Biochemist: The target is the bacterial chaperone Skp, and the site has one tryptophan among its helical residues. These are the sequences.

Target: MKWNKSLLVKLPLCIALLSIAGCDQMGLSQQKIAYVNMAKILETSPIGKQEQEWGEKVKDVLVKASTDAQATYANIPADQQQKAREADAMTLNRQWDIERSSARVKSVKAIVAVVETYRTGNKIDLVLDSSQVVASNPANDISQQIITQLANTRVDYGKLPEVVVNKQMGKTEIEPKSMEPK

Starting 63-residue minibinder: MENLTKEQAKEILLEFKEDLERAGAEFYVALMDAFLKQVDEGKISPGEVVNNARKLYIAAMNQ

Predicted complex (target, then binder):
Amino acid sequence: MKWNKSLLVKLPLCIALLSIAGCDQMGLSQQKIAYVNMAKILETSPIGKQEQEWGEKVKDVLVKASTDAQATYANIPADQQQKAREADAMTLNRQWDIERSSARVKSVKAIVAVVETYRTGNKIDLVLDSSQVVASNPANDISQQIITQLANTRVDYGKLPEVVVNKQMGKTEIEPKSMEPK
Amino acid sequence: MENLTKEQAKEILLEFKEDLERAGAEFYVALMDAFLKQVDEGKISPGEVVNNARKLYIAAMNQ
Repeated sequence: MKWNKSLLVKLPLCIALLSIAGCDQMGLSQQKIAYVNMAKILETSPIGKQEQEWGEKVKDVLVKASTDAQATYANIPADQQQKAREADAMTLNRQWDIERSSARVKSVKAIVAVVETYRTGNKIDLVLDSSQVVASNPANDISQQIITQLANTRVDYGKLPEVVVNKQMGKTEIEPKSMEPK
Repeated sequence: MENLTKEQAKEILLEFKEDLERAGAEFYVALMDAFLKQVDEGKISPGEVVNNARKLYIAAMNQ
């Protein structure tokens, strides 16, 4: 009684082959697109925590320098003291902005590297930031998968700033970093 | 020199801090926290701490 089973098996197999060929032809031009919420990843991922902890270390250095400088202004003429105080504050505040921006660039670079590995491994053609997306299928949002994959990522934010406070001149200076990045 | 209690000095420093927070001046906010610690430590009179903080607060608001 093999003729009925053989014909039935060959009929499903022929239908399956036609379905495969038809689907393959109809799907050849499709692009796979995903989305990440970069703001969410920066805010809530382990990278966000590392960047925040680094920022606190930078603030501690710059605040200590400002505190040390407060004792130096009495060493200059009284009518120059406020301008020196303002110049130091501007120097330290500018350095904070530089350090914050540098750390963010390094955090973003680390996230993008993980997104690229995920994109390649999952055969995704394009990953967009959610800020550029008006509407999407939520299934194409890979933010949580990226956050999970970042759990063991370490970011090297480089060296802390070095600040020199000249106690005789009431002047605060930032030392150049000799090597960047390590 | 102002004759402030620790509590009066801290109130003034917190007002400076709140204004600087609204302005997004993160480094100056951290400075106000350092001045609050100086008041608690008691090594510098509360009035002198406030005077030093006011000078930096004015500098921040003029930027």

How do they meet?

Structural biologist: That tryptophan is Skp's Trp96. The binder's Glu26 lies against it, hydrogen-bonds to it and forms a salt bridge with Skp's Arg100. Also on binder helix 2, Phe27 contacts Skp's Leu62, Val63, Leu92, Asn93 and Trp96, while helix 3 faces Skp's Gln82, Arg85 and Glu86. All structures and outcomes here are model predictions, untested by experiment.

Biochemist: Each trial makes swaps in the best binder so far, the reference. With Lys55Ser + Ala59Leu, does the binder become less sticky?

Structural biologist: No, it is predicted to become stickier. On helix 3, Ser55 still touches Skp's Gln82, giving up a backbone hydrogen bond but removing a positive charge beside Skp's Arg85. Leu59 extends beyond Skp's Glu86 to Met90, and binder Asn52 gains a hydrogen bond to Arg85. Less repulsion and more hydrophobic contact may both help. This becomes the reference.

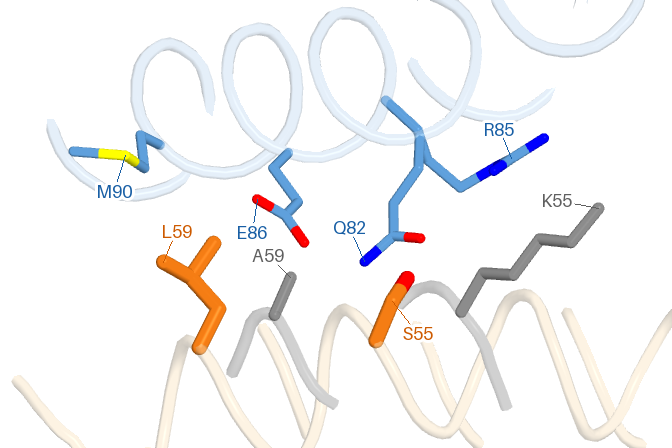
Lys55Ser + Ala59Leu near Skp's Gln82, Arg85, Glu86 and Met90, with old side chains gray, new ones orange and target residues blue. The close-ups each come from a single predicted structure, whose polar contacts are dashed; the text counts only contacts that most of the models share.

Biochemist: Is binding worse or better with Phe27Ile + Tyr28Phe?

Structural biologist: Worse, by prediction. Phe28 keeps Skp's Asn93 and adds Ala89, but Ile27 loses Skp's Val63, and binder Glu26 loses its hydrogen bond to Trp96. Branched isoleucine may fill this hydrophobic patch less well than a flat ring, though the swaps are not separated.

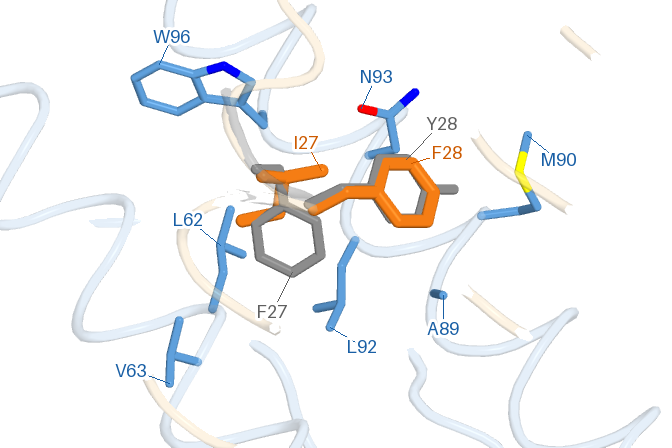
Phe27Ile + Tyr28Phe among Skp's Leu62, Val63, Ala89, Asn93 and Trp96.

Biochemist: What consequence does Phe27Leu + Leu56Phe have?

Structural biologist: Predicted binding becomes much weaker. Leu27 reaches Skp's Lys59 but loses Val63, Leu92 and Asn93. Phe56 leaves Skp's Arg85 and Glu86 for Ser66 and Leu92, and binder Glu26 loses both Trp96 and Arg100. Both swaps stay hydrophobic, so shape probably matters.

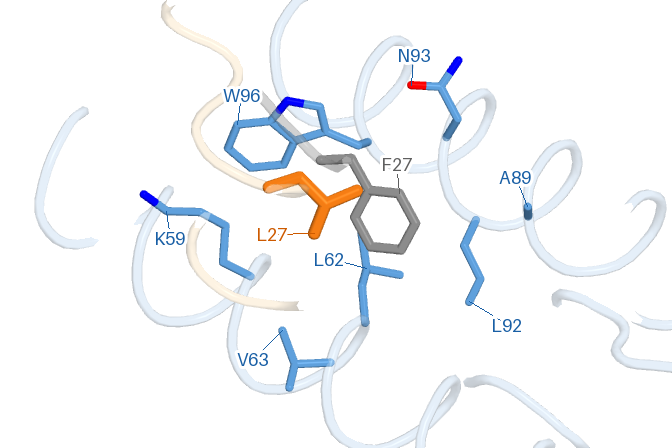
Phe27Leu beside Skp's Lys59, Leu62, Leu92 and Trp96.

Biochemist: Weaker or stronger: the binder with Phe27Met + Leu31Arg?

Structural biologist: Much weaker in the prediction, with no reliable placement on Skp. Binder Leu31 only grazes Skp's Val63, Ser66 and Ala89, and that largely nonpolar spot may accommodate a long, charged arginine poorly. The ring at 27 goes too, so blame is uncertain.

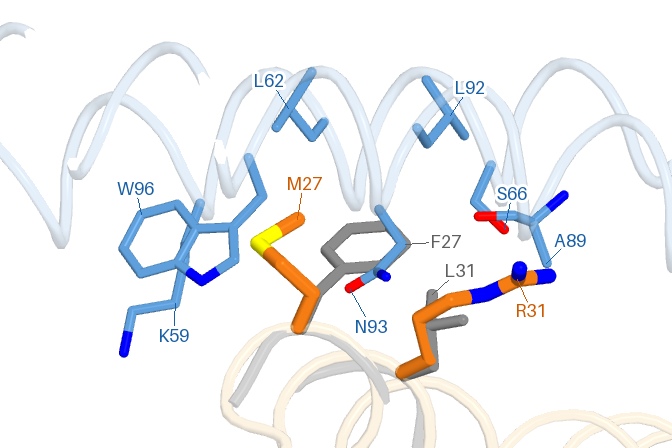
Phe27Met + Leu31Arg laid onto the reference pose, near Skp's Leu62, Ser66, Ala89 and Trp96.

Biochemist: Does Val49Ile + Ser55Lys make it less sticky?

Structural biologist: Yes, less sticky, as modelled. Neither side chain at binder position 49 has steady contact with Skp. Lys55 still touches Skp's Gln82 but restores the positive charge near Arg85, which binder Asn52 no longer holds. That suggests repulsion, although Ile49 could act indirectly.

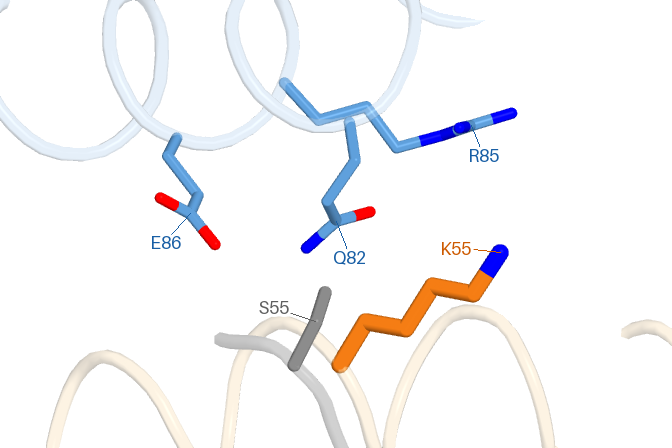
Ser55Lys near Skp's Gln82, Arg85 and Glu86.

Biochemist: Is binding worse or better with Asn52Tyr + Leu56Ile?

Structural biologist: Neither; the prediction is about unchanged. Tyr52 rests against Skp's Arg85 without asparagine's hydrogen bond, and Ile56 only brushes Arg85, Glu86 and Ala89, where leucine sits snugly. Binder Glu26 loses its salt bridge, but binder Gln38 gains a hydrogen bond to Skp's Gln70, perhaps compensating. The reference stays.

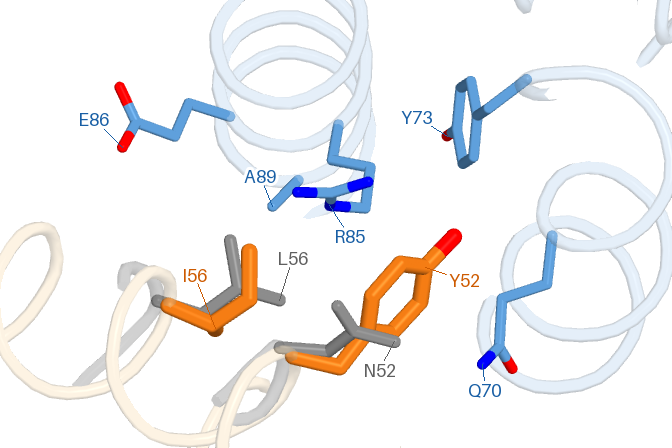
Asn52Tyr + Leu56Ile near Skp's Gln70, Arg85, Glu86 and Ala89.

Biochemist: What follows from Phe27Met + Ser55Thr?

Structural biologist: Little change in predicted binding, although the binder shifts. Met27 keeps Skp's Leu62 and Trp96 and adds Lys59, losing its other partners. Thr55 hydrogen-bonds to Skp's Gln82, and binder Glu26 trades its salt bridge from Arg100 to Lys59. So methionine can be accommodated, which points toward Arg31 in its earlier pairing. The reference is unchanged.

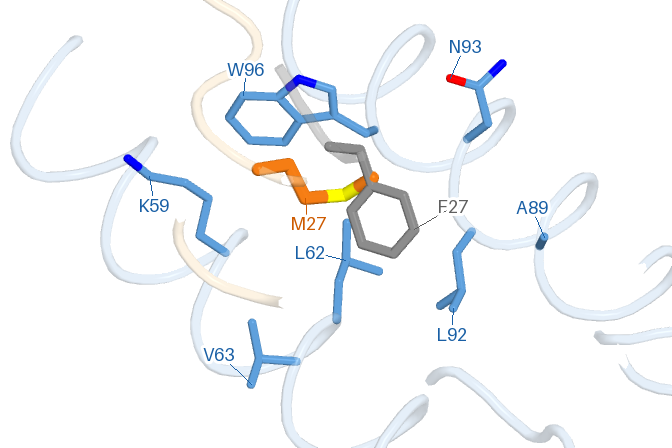
Phe27Met near Skp's Lys59, Leu62 and Trp96.

Biochemist: Weaker or stronger with Glu18Lys + Asn51Ser?

Structural biologist: Stronger, by prediction, and both swaps are carried forward. Binder positions 18, on helix 1, and 51, on helix 3, make no steady contact with Skp before or after, so the contacts do not explain the gain.

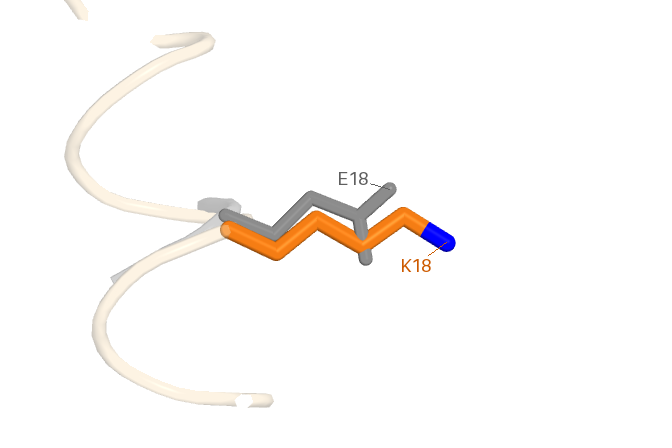
Glu18Lys, with no target residue close enough to be drawn.

Biochemist: With Ala30Asp + Ser55Ala, does it become less sticky?

Structural biologist: Yes, far less in the model, which cannot settle on a bound arrangement. Binder Ala30 lies just within reach of Skp's Lys59 and Val63, and a carboxylate beside valine may be costly despite the nearby lysine. Ala55 also removes a hydroxyl near Skp's Gln82, so either could contribute.

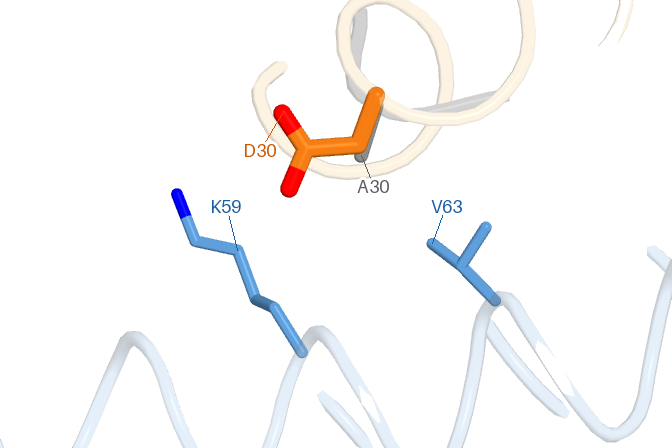
Ala30Asp near Skp's Lys59 and Val63.

Biochemist: Is binding worse or better with Glu26Tyr + Leu59Pro?

Structural biologist: Far worse, as computed. Tyr26 loses Skp's Trp96 and merely skims Arg100, with no charge for a salt bridge. Pro59 keeps Skp's Glu86 but loses Met90, and binder Ser55 leaves Gln82. Proline also lacks the backbone hydrogen a helix uses, so it may distort helix 3.

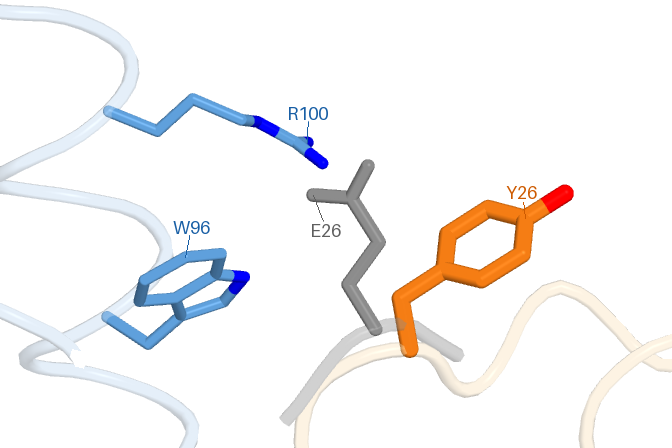
Glu26Tyr beside Skp's Trp96 and Arg100.

Biochemist: What does Leu31Arg + Ala34Arg do?

Structural biologist: Predicted binding becomes much weaker, and the binder's position is uncertain. Both original residues sit lightly against Skp's Val63, with Ala34 also near Thr67. Two bulky cations probably suit this uncharged patch poorly, consistent with the earlier Arg31 variant.

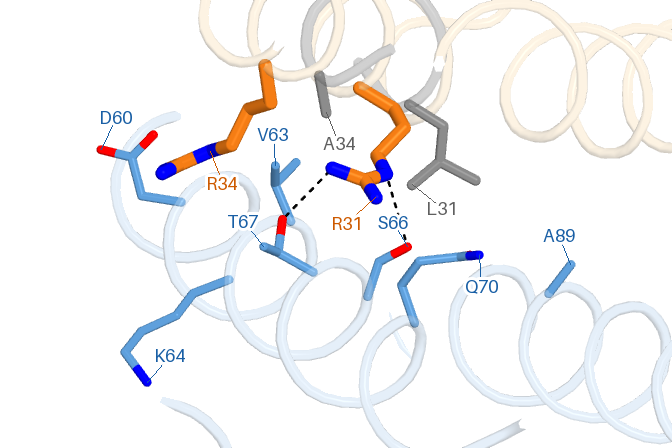
Leu31Arg + Ala34Arg laid out near Skp's Val63, Ser66, Thr67 and Ala89.

Biochemist: Weaker or stronger with Ala30Phe + Ala34His?

Structural biologist: Much weaker, the model says. Where the alanines hardly reach Skp, Phe30 now meets its Lys59 and Trp96, and His34 its Val63 and Thr67. Contact increases, so the contacts alone do not explain the loss.

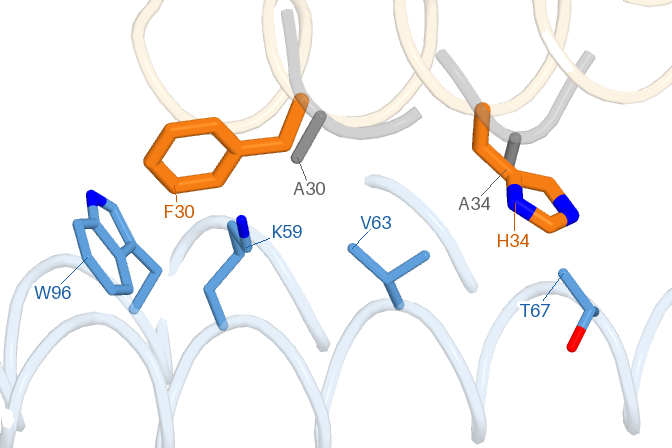
Ala30Phe + Ala34His against Skp's Lys59, Val63, Thr67 and Trp96.

Biochemist: Does Tyr28Phe + Ala30Phe make it less sticky?

Structural biologist: No, it is predicted to be about equally sticky, and the reference stays. Phe28 adds Skp's Ala89 to Asn93, and Phe30 again meets Lys59 and Trp96. Both are tolerated together, casting suspicion on His34 and Ile27, their partners in earlier trials.

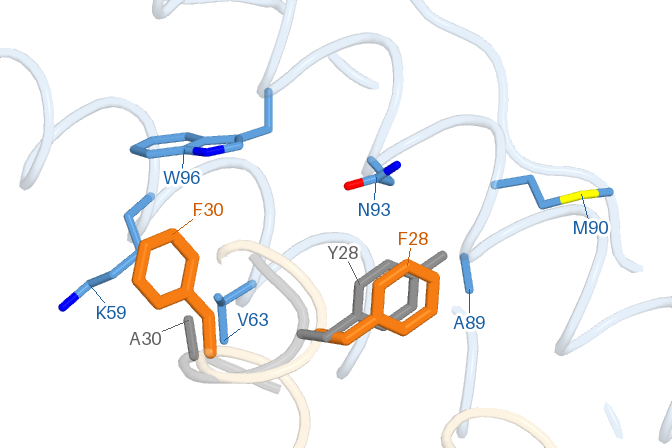
Tyr28Phe + Ala30Phe near Skp's Lys59, Ala89, Asn93 and Trp96.

Biochemist: Is binding worse or better with Glu26Arg + Asn52Gly?

Structural biologist: Far worse in the prediction. Arg26 loses Skp's Trp96 and replaces the salt bridge to Arg100 with like charges side by side. Gly52 gives up the hydrogen bond and most contact with Skp's Arg85, and may loosen the helix. Both are plausible costs.

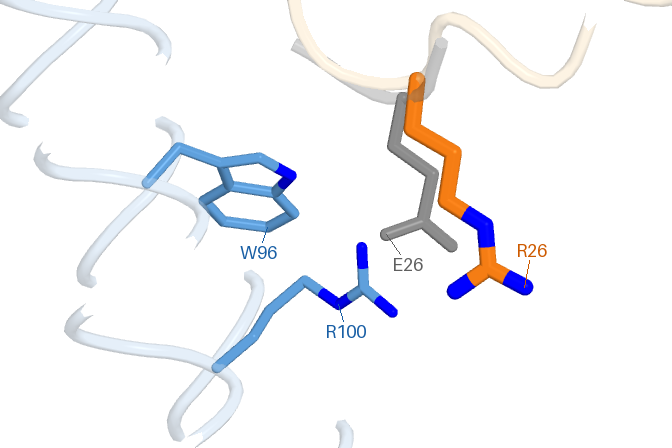
Glu26Arg near Skp's Trp96 and Arg100.

Biochemist: What consequence does Phe27Ser + Leu31Ser have?

Structural biologist: Computed binding becomes much weaker, with no dependable docking. In this reference, binder Phe27 contacts Skp's Leu62, Leu92, Asn93 and Trp96, with Leu31 near Val63. Two small polar serines presumably leave that hydrophobic surface uncovered.

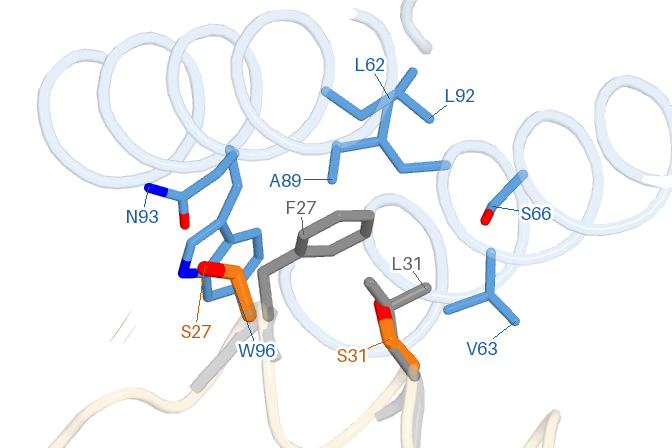
Phe27Ser + Leu31Ser laid onto the reference pose, near Skp's Leu62, Val63, Leu92 and Trp96.

Biochemist: Weaker or stronger with Phe27His + Leu56Tyr?

Structural biologist: Much weaker by prediction, again without a trustworthy bound structure. Histidine keeps a ring but is more polar, probably a poor match for Skp's Leu62 and Leu92. Tyr56 may be too large for leucine's place beside Skp's Arg85, Glu86 and Ala89.

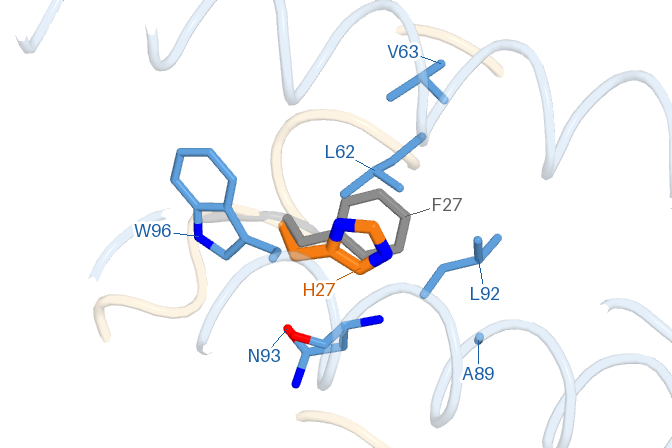
Phe27His laid onto the reference pose, near Skp's Leu62, Leu92, Asn93 and Trp96.

Biochemist: Which design is best overall?

Structural biologist: The one carrying Glu18Lys + Asn51Ser + Lys55Ser + Ala59Leu. Its predicted binding is far better than the starting design's, and its interface is modelled with confidence.

Final sequence: MENLTKEQAKEILLEFKKDLERAGAEFYVALMDAFLKQVDEGKISPGEVVSNARSLYILAMNQ

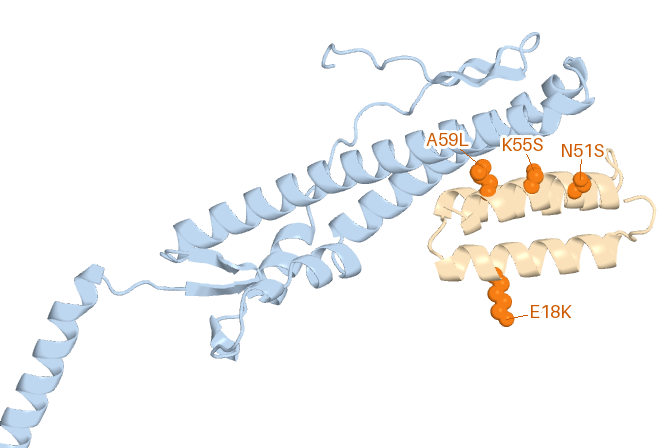
The final complex, with Skp pale blue, the binder pale orange and side chains that differ from the start as orange spheres.

Biochemist: So what does this target want from a binder?

Structural biologist: On helix 2, the predictions favor glutamate at 26, facing Skp's Trp96 and Arg100, and a large hydrophobic side chain at 27, against Leu62, Leu92 and Trp96. Phenylalanine serves well there, and methionine keeps pace in one shifted arrangement. Tyrosine or phenylalanine at 28 meets Skp's Asn93.

On helix 3, they favor asparagine at 52 to hydrogen-bond with Skp's Arg85, though tyrosine is tolerated alongside Ile56. Position 55 suits a small hydroxyl-bearing side chain near Gln82, and leucines at 56 and 59 cover Skp's surface from Arg85 to Met90.

They disfavor positive charge at 26 or 55, beside Skp's arginines, polar residues at 27, and aspartate at 30 or arginine at 31, near Skp's Val63. Bulk at 34, aromatic rings at 56 and proline at 59 also look best avoided. Every trial pairs two swaps, so these single-position preferences remain inferences.